Target, a bacterial ferritin: MPSERFVDALNDQIAREFAAAQQYTAIGAWYESQTLPRLAEFFNEQAEEERGHARKMIQYLLDTGAPVRIGAVPAPRCDFADHVEPIRTGLEQERQNTVEISKLFEIARETRDHASEVFMHWFITEQVEEERVMGDLLQVAERVRDFPMMLEEFLAREGDKLRDE

Starting binder, a nanobody: QVQLQESGGGLVQPGGSLTLSCAASGYTYNVLFIGWFRQAPGKENEGVAAISIINGRTTYADSVKGRFTISRDNAKDTVYLRMNSLKPEDTAIYYCASIAIDGAGLKVDEYWGQGTQVTVSS

Folding the sequences together gives this model.
């Protein structure tokens, strides 16, 4: 059974994963309102991935006999000044999530909880990819800032390559 | 490897027309678009119009919609910017540019021409 410290921190993280999903949902809706459907699709998919992360953490608590606590989720940001700003918001969210994932790993290590340490390896690796993908998308968005349609073209043509790593 | 050469700039009266040409060669599979950018004295560089290399779709800055038309002659590897109803505020150096992006490993290459002056003046 994981330590009380780890169980409390993982339950807090579940709420953060659902909050991330809510934020990506709001971004997807905003892009749809701007008639940028490839970007909307990208962020709706990100929202589903974050819900999947939350479910994976819930299942680990259940598998280990630890209590599950479904916490409150704050309202996401729903308005943006331009088509680049939601991507910047997503990158900052991923960077903060990496910090929190690292704290969970350290708790497992400090408490000599080998099973939880192994469980957290997946999320550490996932965060490296999440930051890379969002950072790369931001870089492209900045380079084609004057022409939002060209960012849509990039996702249509090269988007699979962006995620394929 | 993409090489861009602009031509067609000059002096024109308000309300007049001018066509810019961009001879473009060396495209790779990852080139997204060829576009026109302009820089007026004391102002930032801004996008004017762009055409997708793959599907030919066009996009324009709001300030030029309905007055400017971008087109591409694939047989000649030339992109054109036809500018009608020119105004003094269209005065700028116009640059042809393209961006090639490879999503794998994210390589971004920008290619710029030398620029051609357009002056709209009485």
């Amino acid at each position: 059974m994981p330590s009380e410290r780890f169980v409390d921190a993982l339950n807090d993280q579940i709420a953060r994963e659902f909050a991330a999903a809510q934020q990506y949902t709001a971004i997807g809706a905003w892009y749809e309102s701007q008639t940028l459907p490839r970007l909307a699709e990208f962020f709706n998919e990100q929202a589903e991935e974050e819900r999947g992360h939350a479910r994976k953490m819930i299942q680990y608590l259940l598998d280990t006999g630890a209590p599950v606590r479904i916490g409150a989720v704050p309202a996401p940001r729903c308005d943006f000044a331009d088509h680049v700003e939601p991507i910047r918001t997503g990158l900052e969210q991923e960077r903060q999530n990496t910090v929190e994932i690292s704290k969970l790993f350290e708790i497992a290590r400090e408490t000599r909880d080998h099973a939880s340490e192994v469980f957290m390896h997946w999320f550490i690796t996932e965060q490296v990819e999440e930051e890379r993908v969002m950072g790369d998308l931001l870089q492209v968005a900045e380079r084609v800032r004057d022409f939002p349609m060209m960012l849509e073209e990039f996702l249509a043509r090269e988007g699979d390559k962006l995620r394929d790593e | 490897q993409v090489q861009l050469q602009e031509s067609g700039g000059g002096l024109v009266q308000p309300g007049g027309s001018l066509t810019l040409s961009c001879a473009a060669s060396g495209y790779t599979y990852n080139v997204l678009f060829i576009g026109w950018f302009r820089q007026a004295p004391g102002k930032e560089n801004e996008g004017v119009a762009a055409i997708s290399i793959i599907n030919g779709r066009t996009t324009y800055a709001d300030s030029v919609k309905g007055r400017f038309t971008i087109s591409r002659d694939n047989a000649k590897d030339t992109v054109y910017l036809r500018m009608n109803s020119l105004k003094p505020e269209d005065t700028a150096i116009y640059y042809c540019a393209s961006i090639a992006i490879d999503g794998a490993g994210l390589k971004v290459d920008e290619y710029w021409g030398q620029g051609t002056q357009v002056t709209v003046s009485s």

The site is a largely helical surface of ferritin, where Val140, Val144, Phe147, Met149, Met150 and Phe154 lie among charged residues such as Arg143, Glu153 and Arg157. All structures and binding outcomes here are computed predictions, not measurements.

Numbering is sequential along each chain and follows no antibody scheme. Every mutation is in the binder, which ends at position 122, so higher numbers belong to ferritin. Each trial is compared with the parent sequence, the best design up to that point.

## Trial 1

Problem: Binder Asn30 in CDR1 has no steady contact, while Thr59 in CDR2 rests on target Phe147 and Met149. Do Asn30→Tyr and Thr59→Ile improve predicted binding, or are they a liability?

Solution: They are a serious liability, and the parent stays. The model cannot place this binder reliably, so the cause is unclear.

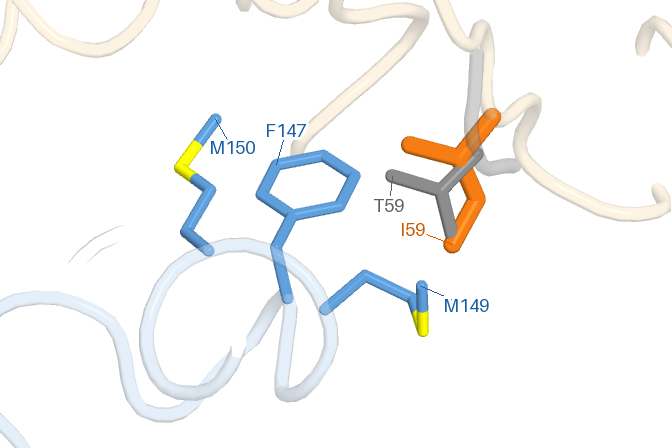
Thr59→Ile beside Phe147, Met149 and Met150, with the old side chain gray, the new one orange and target residues blue. Each close-up shows one of several predicted models, with close polar atoms joined by dashes; the text follows the consensus of the predictions, so the two can differ.

## Trial 2

Problem: Leu32 in CDR1 lies against target Phe154, and Ser52 in CDR2 grazes Met150 and Glu153. How do Leu32→Gly and Ser52→Leu change predicted affinity?

Solution: It falls sharply. Leu52 presses on Met150 and Glu153, but Gly32 holds no steady contact. Lost hydrophobic cover on Phe154, crowding at 52, or both may be responsible.

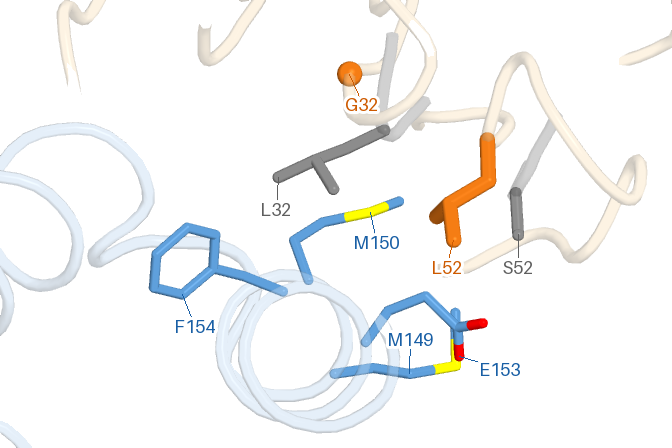
Ser52→Leu and Leu32→Gly near target Met150, Glu153 and Phe154.

## Trial 3

Problem: Phe33 in CDR1 contacts target Val144, Phe147 and Met150; Gly105 in CDR3 has no lasting partner. Do Phe33→Met and Gly105→Pro raise, lower or preserve predicted binding?

Solution: They raise it, and both enter the parent sequence. Met33 keeps Phe147 and Met150, and binder Leu32 now reaches Glu153. Flexible methionine may fit this hydrophobic patch more easily, or Pro105, itself without steady contact, may stiffen the loop.

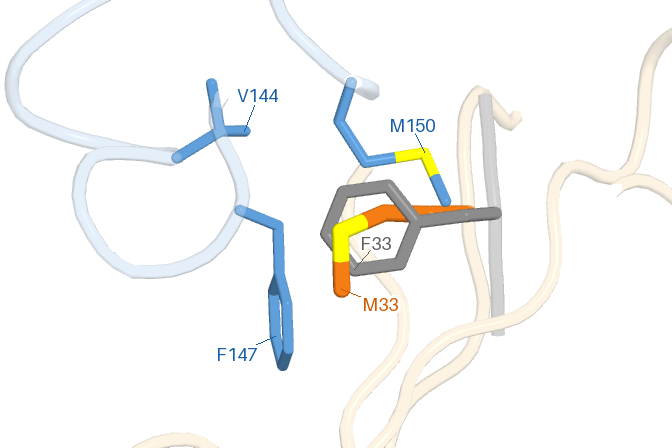
Phe33→Met among target Val144, Phe147 and Met150.

## Trial 4

Problem: Asn30 now makes a backbone hydrogen bond with target Arg157, Asn55 in CDR2 bonds to Glu153, and Thr59 touches Phe147 and Met149. Should a variant with Asn30→Met, Asn55→Ser and Thr59→His bind worse than the parent?

Solution: Yes, it is predicted to. Ser55 keeps its bond, but Met30 lets go of Arg157 and His59 trades Phe147 for Met150. Either loss could matter.

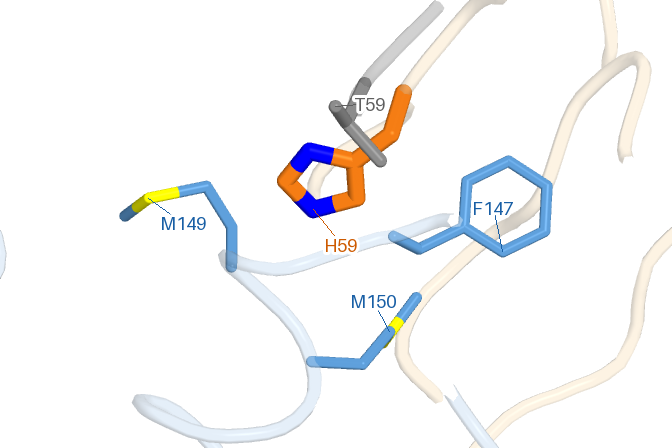
Thr59→His beside target Phe147, Met149 and Met150.

## Trial 5

Problem: Ser52 sits against target Met150. In CDR3, Ala104 has no steady partner and Glu110 forms a salt bridge with Arg143. Would Ser52→Ala, Ala104→Pro and Glu110→Arg beat the parent?

Solution: Probably not; they are predicted to be even, and the parent stays. Small Ala52 fits against Met150 and Glu153, while Arg110 hydrogen-bonds to the backbone of Arg143. The salt bridge therefore seems replaceable.

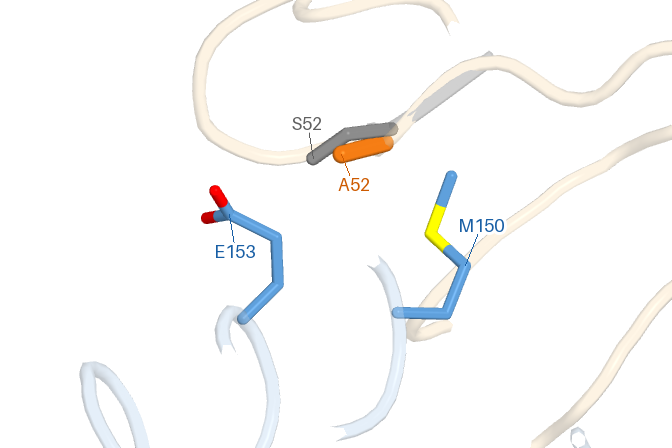
Ser52→Ala next to target Met150 and Glu153.

## Trial 6

Problem: Ala50 in CDR2 meets target Phe147, and Ser52 meets Met150. Are Ala50→Val and Ser52→Lys a help or a liability?

Solution: They are a major predicted liability. No dependable binding arrangement emerges. Both mutations enlarge small residues facing the target, so crowding is plausible.

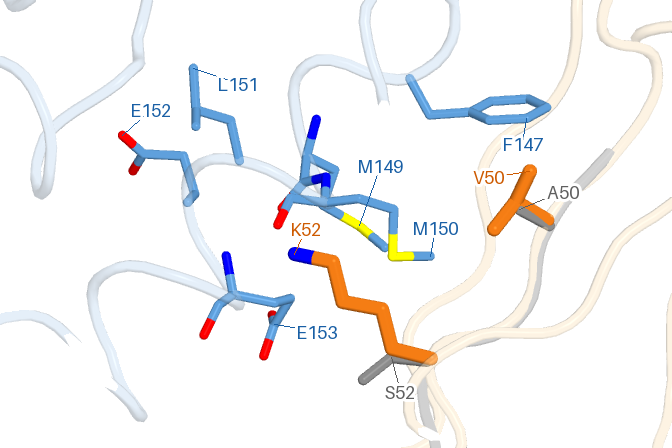
Ser52→Lys and Ala50→Val, laid onto the parent's pose, near target Phe147, Met150 and Glu153.

## Trial 7

Problem: Leu106 in CDR3 covers target Asp136, Gln139 and Val140, and Glu110 pairs with Arg143. What happens to predicted affinity with Leu106→Tyr and Glu110→Pro?

Solution: It drops steeply. Tyr106 hydrogen-bonds to Asp136 and Glu158 but leaves Gln139 and Val140, and Pro110 merely leans on Arg143. The ring may suit this spot poorly, or proline may distort the loop.

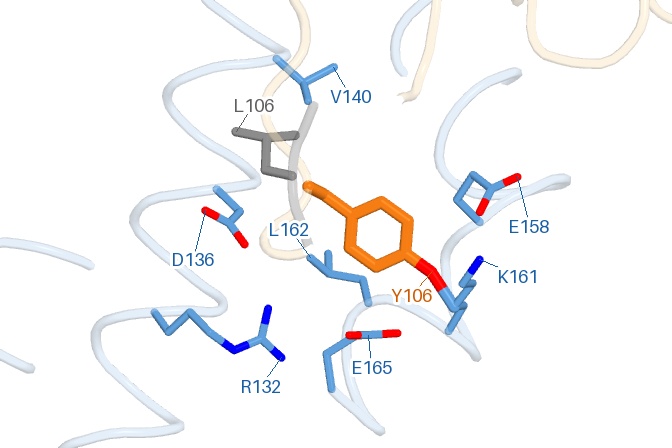
Leu106→Tyr near target Asp136, Val140, Glu158, Lys161 and Leu162.

## Trial 8

Problem: Leu32 touches target Met150, Glu153 and Phe154. Arg57 in CDR2 lies along Met149 and forms a salt bridge with Glu153. Ile101 in CDR3 contacts Val140 and Phe154, its backbone bonding to Arg157. Do Leu32→Asn, Arg57→Tyr and Ile101→Met raise, lower or preserve binding?

Solution: The prediction is that they lower it. Asn32 only brushes Arg157, Tyr57 keeps Met149 without the salt bridge, and Met101 contacts just Val144 and Phe154. Polar asparagine probably suits the hydrophobic patch poorly, though any of these losses could contribute.

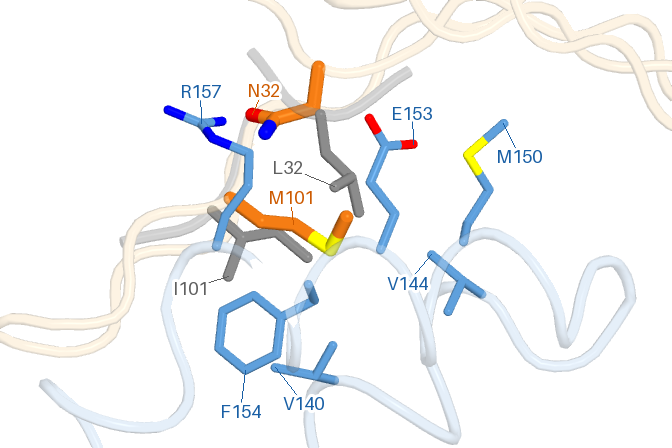
Ile101→Met and Leu32→Asn around target Val140, Val144, Met150 and Phe154.

## Trial 9

Problem: Leu32 spans target Met150, Glu153 and Phe154, while Ile54 in CDR2 rests on Arg157. Should we expect weaker binding from Leu32→Pro and Ile54→Asn?

Solution: Yes, much weaker in the model. Pro32 retains only Met150, and Asn54 hardly reaches Arg157. Once again position 32 gives up Phe154, which makes it the likelier cause.

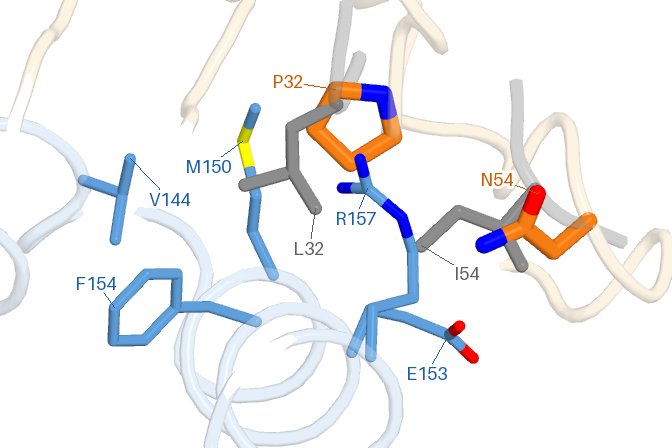
Leu32→Pro and Ile54→Asn near target Met150, Glu153, Phe154 and Arg157.

## Trial 10

Problem: Asn55 hydrogen-bonds to target Glu153; Ala104 and Lys107 in CDR3 have no steady contacts. Would a binder with Asn55→Ser, Ala104→Pro and Lys107→Arg outdo the parent?

Solution: Most likely, by prediction, and all three join the parent sequence. Ser55 keeps the Glu153 bond, binder Ser52 adds another, and Pro104 settles against Lys161; Arg107 stays free. Better bonding around Glu153 and a firmer CDR3 may both help. The first two mutations appeared in earlier trials without a gain, so context seems to matter.

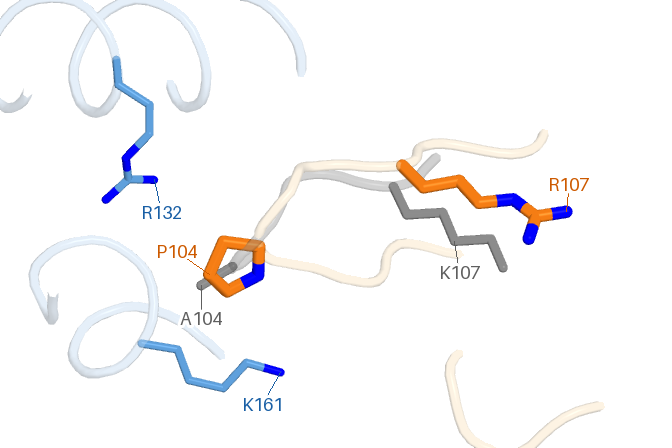
Ala104→Pro and Lys107→Arg with target Arg132 and Lys161.

## Trial 11

Problem: Ile54 contacts target Glu153 and Arg157, Leu106 covers Asp136, Gln139 and Val140, and Glu110 pairs with Arg143. Do Ile54→Gly, Leu106→Ile and Glu110→Asp help or hurt?

Solution: Neither; the predicted effect is neutral, and the parent stays. Ile106 touches Asp136 and Phe154, with backbone bonds to Asp136 and Gln139, and Asp110 keeps the salt bridge. Gly54 scarcely meets Arg157, suggesting that a side chain there is dispensable.

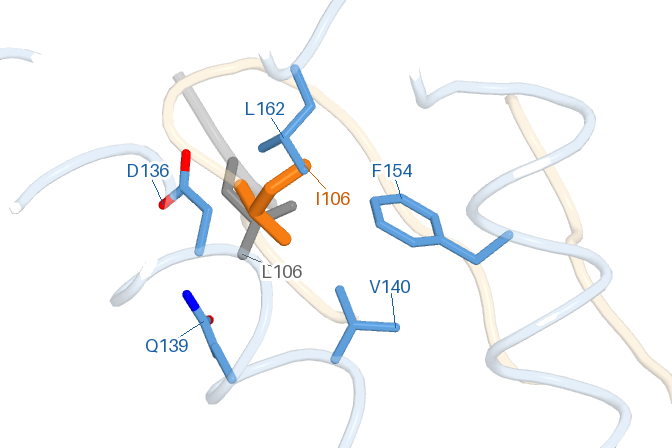
Leu106→Ile near target Asp136, Gln139, Val140 and Phe154.

## Trial 12

Problem: Leu32 rests on target Met150, Glu153 and Phe154, Ser55 bonds to Glu153, and Thr59 touches Phe147 and Met149. How does predicted affinity respond to Leu32→Ile, Ser55→Thr and Thr59→Val?

Solution: It falls a long way. Thr55 and Val59 keep their partners, but Ile32 loses steady contact and binder Met33 slips off Phe147. Isoleucine branches closer to the backbone than leucine, so shape may matter as much as hydrophobicity.

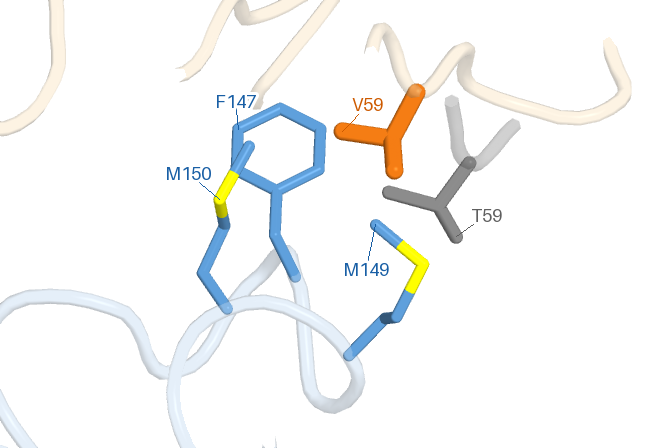
Thr59→Val against target Phe147, Met149 and Met150.

## Trial 13

Problem: Ala50 touches target Phe147, and Leu106 lies on Asp136, Gln139 and Val140. Is predicted binding raised, lowered or preserved by Ala50→Val and Leu106→Tyr?

Solution: It is greatly lowered. Val50 adds Met150, but binder Met33 loses Phe147; Tyr106 again leaves Val140 and bonds to Glu158. Extra bulk may shift the interface, although neither mutation is tested alone.

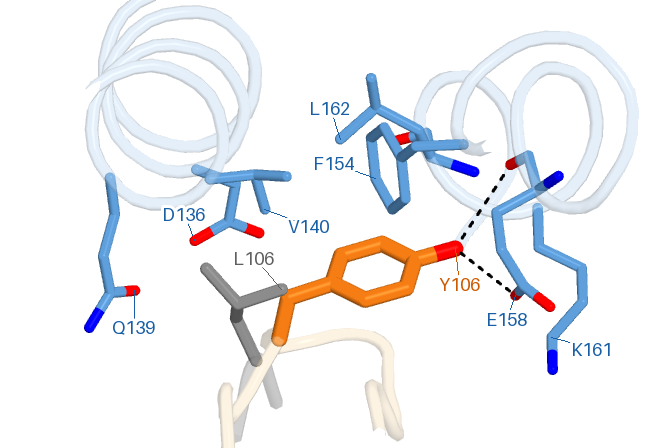
Leu106→Tyr among target Asp136, Phe154, Glu158 and Leu162.

## Trial 14

Problem: Ile54 contacts target Glu153 and Arg157, and Val108 in CDR3 leans on Arg143. Should Ile54→Lys with Val108→Ala bind worse than the parent?

Solution: No, predicted binding is about the same, and neither is kept. Lys54 still lies along Arg157. Ala108 touches Val140 and Arg143 and makes backbone bonds to Gln139 and Arg143, perhaps offsetting binder Ile101's loss of Val140 and its Arg157 bond.

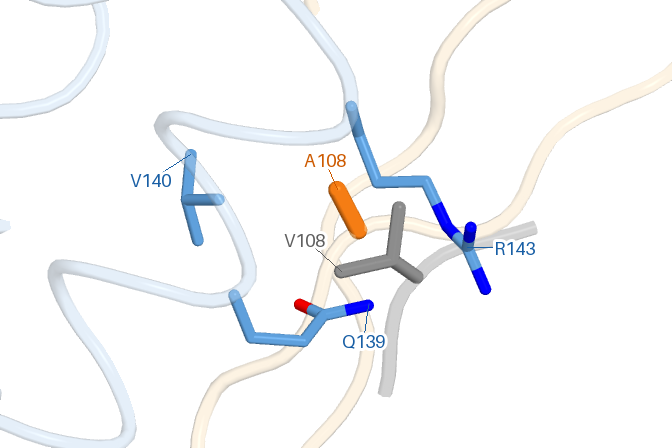
Val108→Ala beside target Gln139, Val140 and Arg143.

## Trial 15

Problem: Asn30 has a backbone bond with target Arg157, Leu32 contacts Met150, Glu153 and Phe154, and Val108 touches Arg143. If built, would Asn30→Asp, Leu32→Val and Val108→Arg beat the parent?

Solution: Probably not; the prediction falls far short, with no trustworthy placement on ferritin. Valine may be too short to reach Phe154, and Arg108 could repel Arg143, but there are no contacts to confirm either idea.

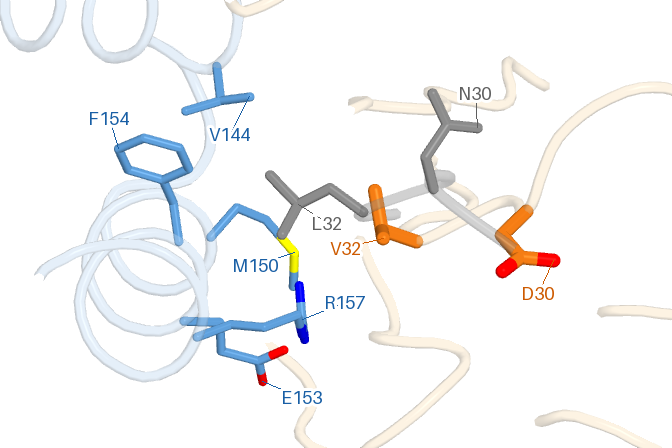
Leu32→Val and Asn30→Asp near target Met150, Phe154 and Arg157.

## Trial 16

Problem: Asn30 bonds through the backbone to target Arg157, and Glu110 forms its salt bridge with Arg143. Are Asn30→Asp and Glu110→Trp an improvement or a liability?

Solution: They are a predicted liability. Asp30 only skims Arg157 despite their opposite charges, and Trp110 rests against Arg143 without a polar bond. Losing either polar link could explain the decline.

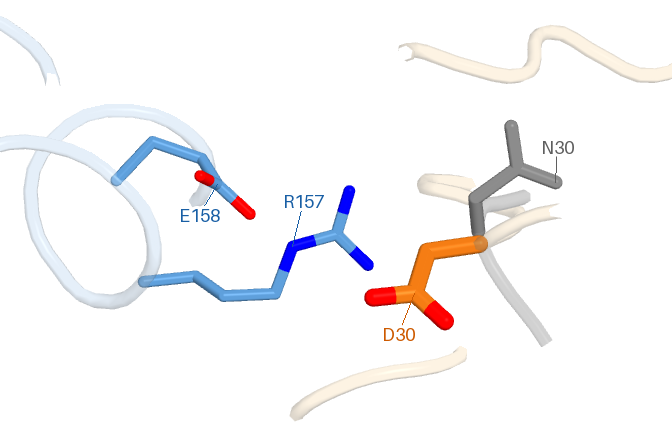
Asn30→Asp near target Arg157 and Glu158.

## Trial 17

Problem: Ile54 touches target Glu153 and Arg157; Leu106 touches Asp136, Gln139 and Val140. What do Ile54→Lys and Leu106→Ile do to predicted affinity?

Solution: It holds steady, and the parent stays. Lys54 keeps Arg157, while Ile106 contacts Asp136 and Phe154 and makes a backbone bond to Gln139. Position 54 again looks tolerant, and 106 seems to accept either aliphatic shape.

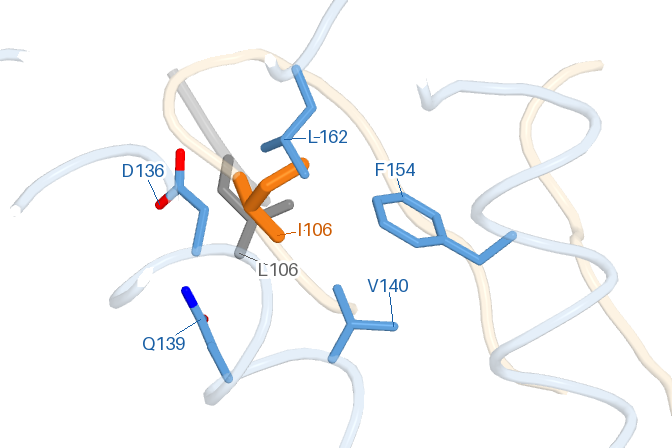
Leu106→Ile beside target Asp136, Gln139, Val140 and Phe154.

## Trial 18

Problem: Arg57 contacts target Met149 and pairs with Glu153, Ile99 in CDR3 touches Val144, and Leu106 covers Asp136, Gln139 and Val140. Do Arg57→Val, Ile99→Leu and Leu106→Asp raise, lower or preserve predicted binding?

Solution: They lower it severely. Val57 touches Glu153 but cannot form a salt bridge, Leu99 shifts to Arg143, and Asp106 has no stable contact. Repulsion from target Asp136 may add to the lost packing and charge pairing.

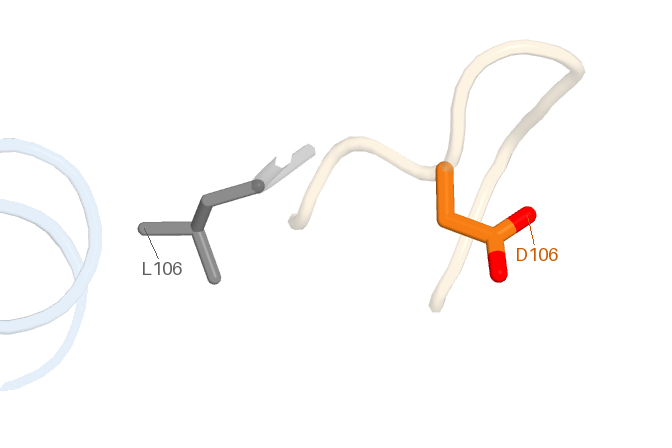
Leu106→Asp, with the parent laid onto the new pose and no target residue close enough to draw.

## The best design

The design from trial 10 is the best overall. It carries Phe33→Met, Asn55→Ser, Ala104→Pro, Gly105→Pro and Lys107→Arg, has a confidently modelled interface, and is predicted to bind better than the starting nanobody.

Final sequence: QVQLQESGGGLVQPGGSLTLSCAASGYTYNVLMIGWFRQAPGKENEGVAAISIISGRTTYADSVKGRFTISRDNAKDTVYLRMNSLKPEDTAIYYCASIAIDGPPLRVDEYWGQGTQVTVSS

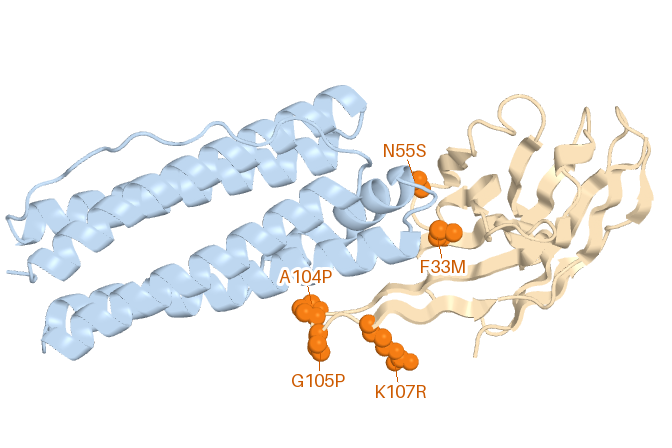
The final complex, with ferritin pale blue, the binder pale orange and the side chains that differ from the start as orange spheres.

## What this target wants

The predictions favor close hydrophobic cover of ferritin's Val140, Val144, Phe147, Met150 and Phe154, supplied by binder Leu32, Met33, Ile99 and Ile101, with framework Phe37, Ala50 and Thr59 also on Phe147. Every variant replacing Leu32 or Thr59 is predicted to bind worse, even with similar side chains, though always alongside other mutations.

Around target Glu153, they favor small hydrogen-bonding residues at binder 52 and 55 and a positive Arg57. Asn30 is best left to bond with target Arg157. In CDR3, they favor leucine or isoleucine at 106, valine or alanine at 108, and a side chain at 110 able to make a polar bond with Arg143. Prolines at 104 and 105 belong to the improved combinations, and position 54 tolerates glycine or lysine.

The changes to avoid, judging from these combined mutations, are added bulk at 50 or 52, tyrosine or aspartate at 106, and removal of Arg57's charge. Extra contacts bring no reliable predicted gain when the hydrophobic fit is disturbed.